# Binding a Strand and Its Neighboring Loops on a Worm Glutaredoxin

The surface covered by this 93-residue minibinder comprised a β-strand, one side of a helix and several nearby loops, with many charged side chains among a few hydrophobic ones. It belonged to F10D7.3, an uncharacterized monothiol glutaredoxin from Caenorhabditis elegans.

Target sequence: MLRILTVVLALVTIATVHAELSKKKEDKTLKDLEDKIVNDVMTHKVMVYSKTYCPWSKRLKAILANYEIDDMKIVELDRSNQTEEMQEILKKYSGRTTVPQLFISGKFVGGHDETKAIEEKGELRPLLEKAHALFTNRVPVPDNGA

Starting binder sequence: SEIYVMAKRIVLPDGREVRLRIELEVNPSPGQERRAERLVREFRDEFRRFRGTLEAYRRLHERALRRLVRAGFITEEQMREYLREFDRQVRAQ

The binder's first strand lay alongside the target strand, with backbone hydrogen bonding between binder I3 and target I74. Binder E2, Y4 and E37 gathered around target K73, while binder R9 rested against target F135.

All structures and effects described here were computed with a structural model and, though plausible, remain untested. Each candidate was made from the parent sequence, meaning the best design up to that point, and compared with it.

## The loop around F135 and the surroundings of K73

The first candidate combined R9H in the binder's first strand with R48W in its first helix, and it was predicted to bind worse. Binder R9 had touched target F135, and binder R48 had formed a salt bridge with target D70. With both arginines replaced, the binder could not be placed reliably, so neither mutation could be singled out. The parent sequence was retained.

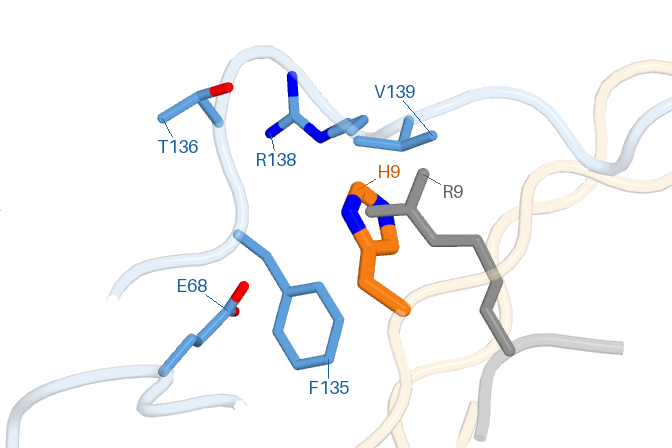
R9H near target E68, F135 and R138, with the old side chain in gray, the new one in orange and target residues in blue. Dashes in these pictures mark polar contacts in a single prediction; the discussion ignores those that don't recur across predictions.

For E37D, in the first helix, the predicted effect was strongly positive. Like the glutamate, the aspartate made a hydrogen bond to target H44 and a salt bridge to target K73, while remaining near the like charge of target D40. Along the helix, binder E33 gained contact with target K36, and binder R41 with target H44. Being one methylene shorter, aspartate may have let the helix settle closer without sacrificing its polar interactions. E37D was carried forward.

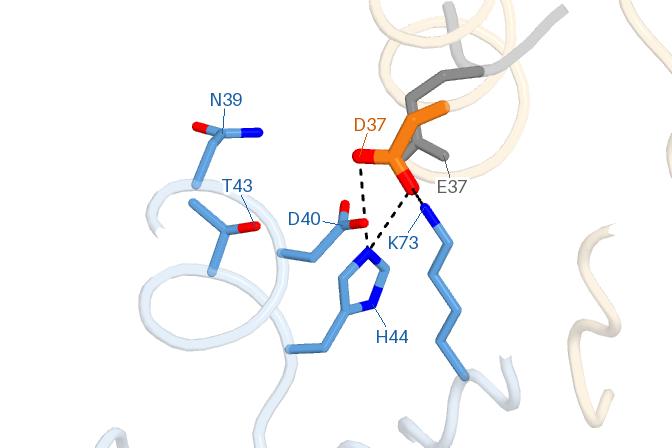
E37D among target N39, D40, T43, H44 and K73.

## The binder's strands and the rim of the interface

The candidate carrying V11R, farther along the first strand, was predicted to bind better and became the parent sequence. Neither valine nor arginine held a lasting contact with the target, so the contacts did not explain the gain.

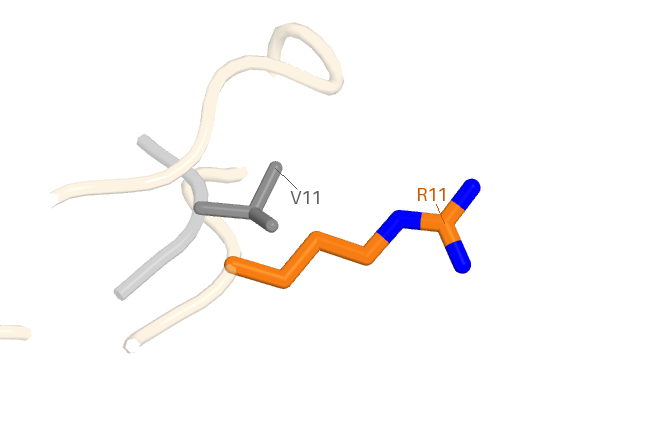
V11R, with no target residue near enough to be drawn.

Together, R21E in the second strand and R51G in a loop had a strongly negative predicted effect. Binder R21 had lain against target A65, which the glutamate only grazed, and glycine lost the contact that binder R51 had made with target P140. The salt bridge from binder R19 to target E68 also disappeared, as did the packing of binder I3 against target I74. Charge reversal, smaller side chains or a looser loop could each have contributed. Both mutations were dropped.

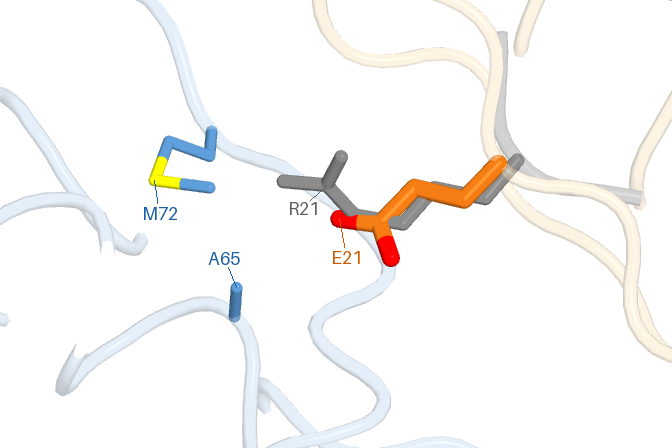
R21E beside target A65 and M72.

With R9Y, the binder was predicted to bind slightly worse. In the parent sequence, R9 formed a salt bridge with target E68 and leaned on target F135. Tyrosine offered E68 a hydrogen bond instead and touched target E68, F135 and V141. However, binder I3 lost its packing against target I74, and binder A7 against F135, suggesting that the ring was accommodated at some cost along the strand. Arginine stayed.

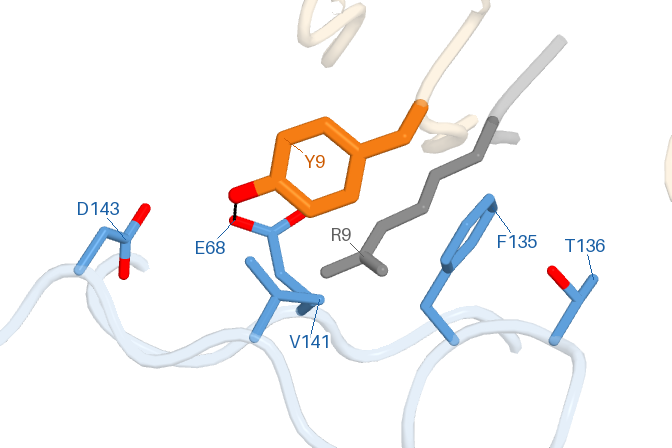
R9Y near target E68, F135 and V141.

I3V, early in the first strand, left predicted binding essentially unchanged and was not adopted. Valine preserved both backbone hydrogen bonding and packing with target I74, as suited another β-branched, strand-favoring residue. Elsewhere, binder E25 lost its salt bridge to target R79, while binder R9 gained a hydrogen bond to target T136.

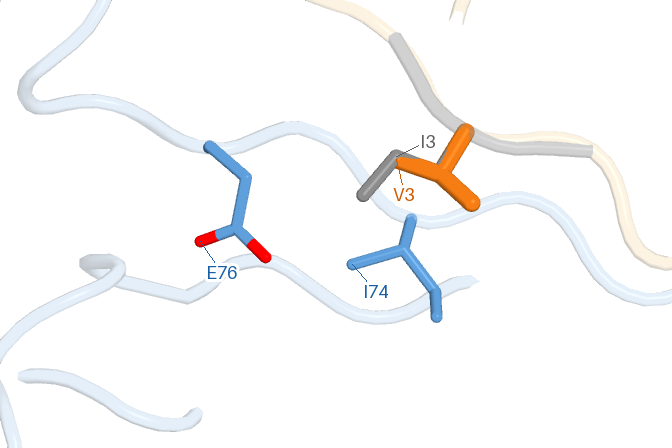
I3V beside target I74 and E76.

The predicted effect of R9L was neutral. Leucine gave up the salt bridge to target E68 but lay against target F135 and R138, and binder R11 now reached target N137 and R138. The salt bridge therefore appeared replaceable, perhaps because these loop contacts compensated. The parent sequence did not change.

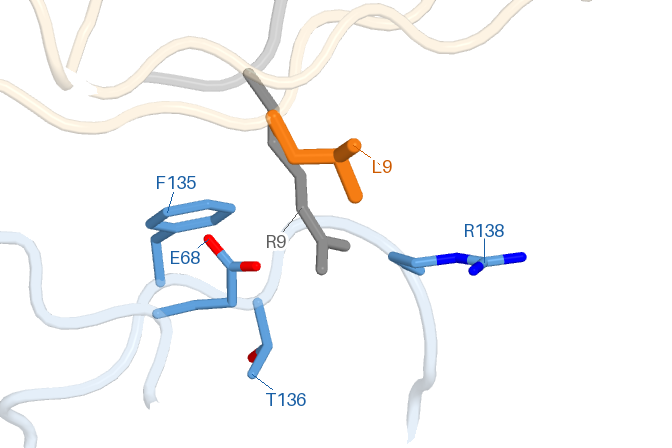
R9L among target E68, F135, T136 and R138.

S1Y, at the binder's amino terminus, gave a candidate predicted to bind worse. Serine had only brushed target I74, V75, E76 and R79, whereas tyrosine settled against R79. Farther away, binder R9 gained contacts with target N137 and R138, and binder A7 lost target F135. The bulky ring may have altered how the strand was seated, and the mutation was discarded.

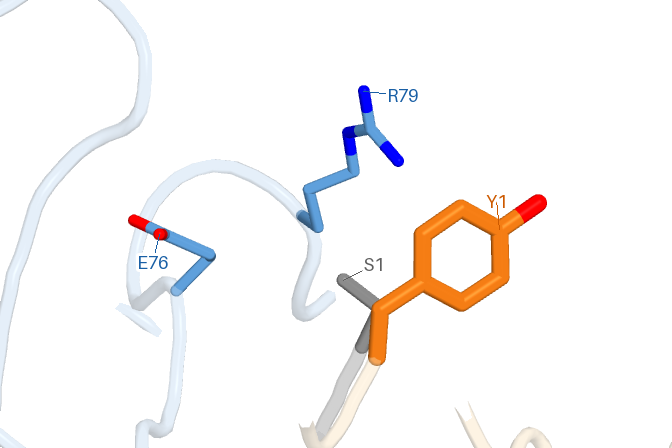
S1Y near target E76 and R79.

## The paired strands and the binder's helices

Y4D, in the first strand, had a strongly negative predicted effect and was rejected. The tyrosine had rested against target H44 and K73 and hydrogen-bonded to the lysine. With aspartate, no dependable binding arrangement emerged. Losing the ring's broad surface, and adding an acid to a region already holding binder E2 and D37, were plausible causes.

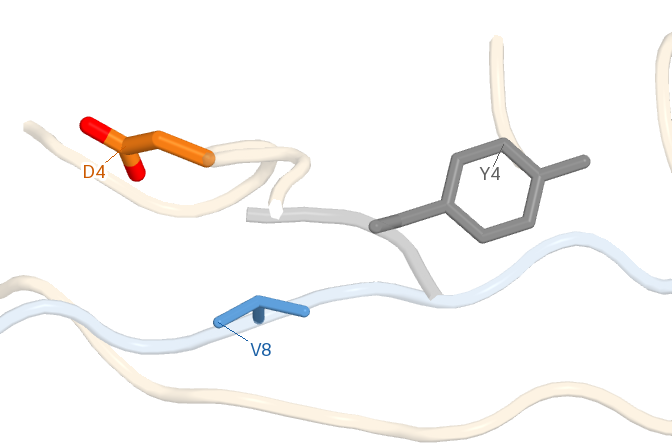
Y4D with target V8, shown with the old binder superimposed on the new pose.

A candidate pairing D45E in the first helix with H61F in the second was predicted to bind better. Neither position touched the target consistently, before or after. Binder M6 gained contact with target D70, and binder A7 moved from target F135 to E68. Glutamate favors helices more than aspartate does, and phenylalanine is more hydrophobic than histidine, so the benefit may have come through the binder's own fold. Their contributions could not be separated, and both entered the parent sequence.

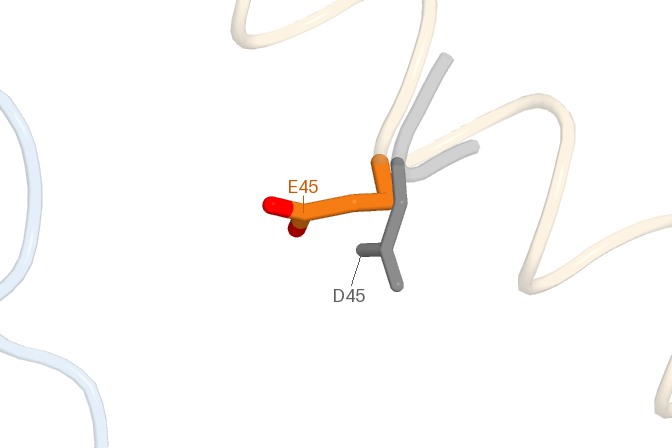
D45E, with no target residue close enough to appear.

R48F, in the first helix, made no appreciable difference to predicted binding. The arginine, which by now lay against target P140, gave way to a ring touching target D70 and F135. Meanwhile, binder R44 lost its salt bridge to target D71, and binder R41 its contact with target H44. Gains and losses may have balanced, and R48 was kept.

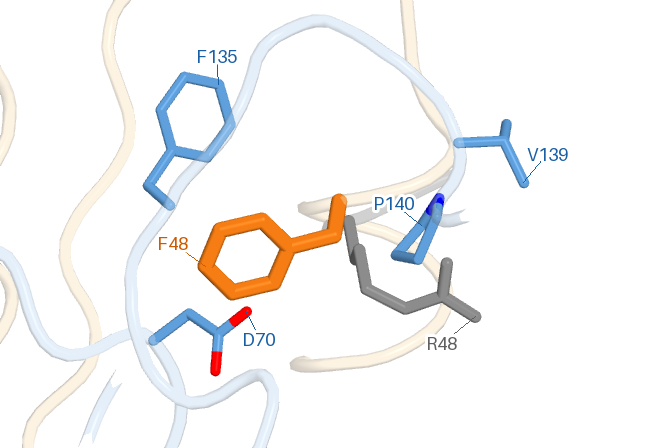
R48F among target D70, F135, V139 and P140.

When Y4D was introduced into the updated parent sequence, the candidate was predicted to bind far worse. Aspartate still touched target K73 but lacked tyrosine's hydrogen bond to it and its contact with target H44. Binder S1 also lost backbone hydrogen bonding with target E76, and binder I3 its packing against target I74. The ring thus seemed to help seat the neighboring stretch of strand, and it was retained.

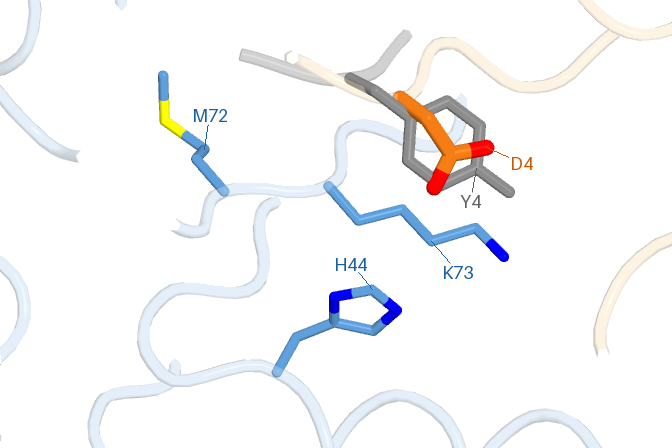
Y4D beside target H44, M72 and K73.

## Side chains facing K36, K73 and F135

K8F in the first strand and E33D in the first helix yielded a candidate predicted to bind about as well as the parent sequence. Phenylalanine touched target F135 as lysine had, and aspartate kept an acid against target K36. Some strand contacts lapsed, including that of binder E2 with target V75. The pair offered no net advantage and was set aside.

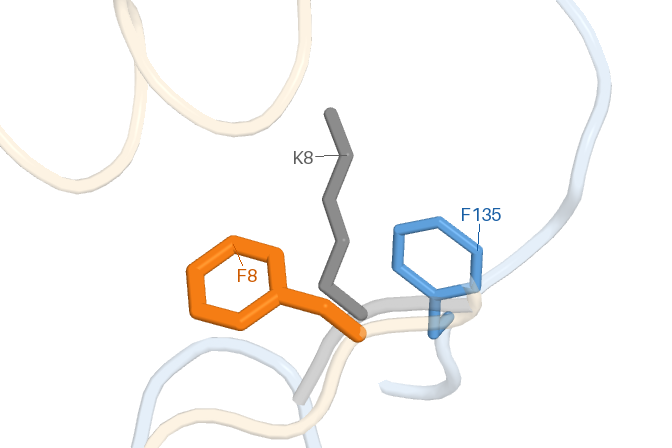
K8F next to target F135.

The predicted effect of Y4Q with R9Y was strongly negative. Glutamine remained against target K73 but lost the hydrogen bond to it and the contact with target H44. Binder Y9 touched target E68, F135 and R138 and made a backbone hydrogen bond with target N137, but lacked arginine's salt bridge. Because R9Y alone had cost little in an earlier parent sequence, Y4Q was the likelier cause, although it was not isolated. Neither mutation was kept.

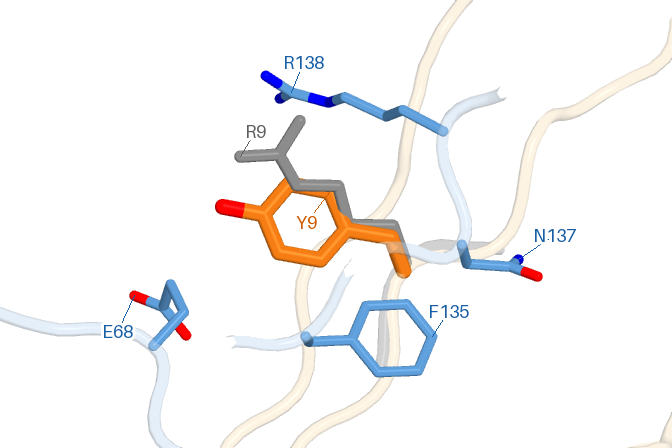
R9Y among target E68, F135, N137 and R138.

Combining Y4E with R48W produced a candidate predicted to bind worse. Glutamate kept contact with target H44 and K73, forming a hydrogen bond to the former and a salt bridge to the latter. Tryptophan lay against target D71 in place of arginine's contact with target P140. The whole binder shifted, and its M6 and A7 lost their packing against target D70 and E68. Attractive local chemistry apparently did not offset the rearrangement, which either mutation could have caused. The parent sequence stood.

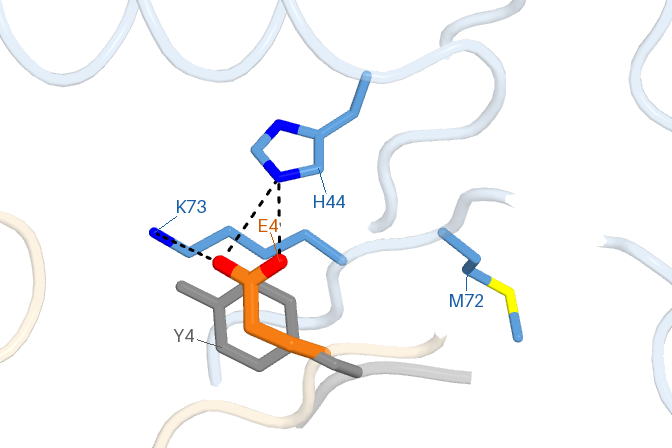
Y4E beside target H44, M72 and K73.

## The interface as a whole

The best design carried E37D, V11R, D45E and H61F, and it was predicted to bind far better than the starting binder.

Final sequence: SEIYVMAKRIRLPDGREVRLRIELEVNPSPGQERRADRLVREFREEFRRFRGTLEAYRRLFERALRRLVRAGFITEEQMREYLREFDRQVRAQ

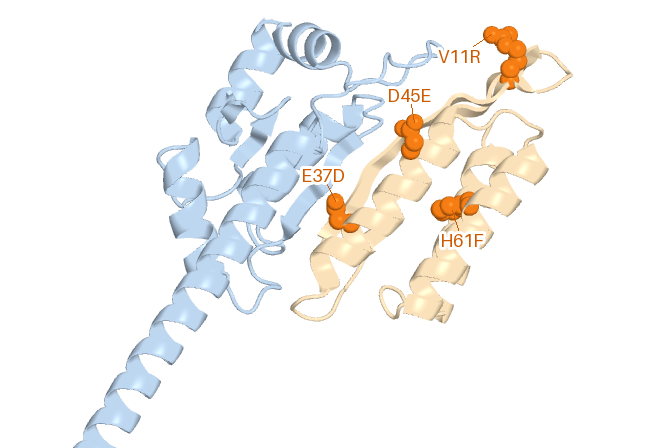
The final complex, with the target in pale blue, the binder in pale orange and side chains that differ from the start as orange spheres.

The predictions favored a binder whose S1, I3 and V5 paired through their backbones with target E76, I74 and M72. Either isoleucine or valine suited position 3, and serine was preferred to tyrosine at position 1. Target H44 and K73 were best served by tyrosine at binder position 4 and the short acid aspartate at 37. Salt bridges surrounded this center, joining binder E2 to target K36 and K73, binder E25 to target R79, and binder R44 to target D71.

Near target F135, the predictions were more permissive, accepting arginine or leucine at binder position 9 and arginine or phenylalanine at 48. They also favored binder R11 and the combination of E45 and F61, despite their lack of steady target contacts. They argued most clearly against exchanging binder Y4 for a smaller polar or acidic residue and against combining R21E with R51G. Both candidates containing R48W also fared worse, although that mutation was never tried alone.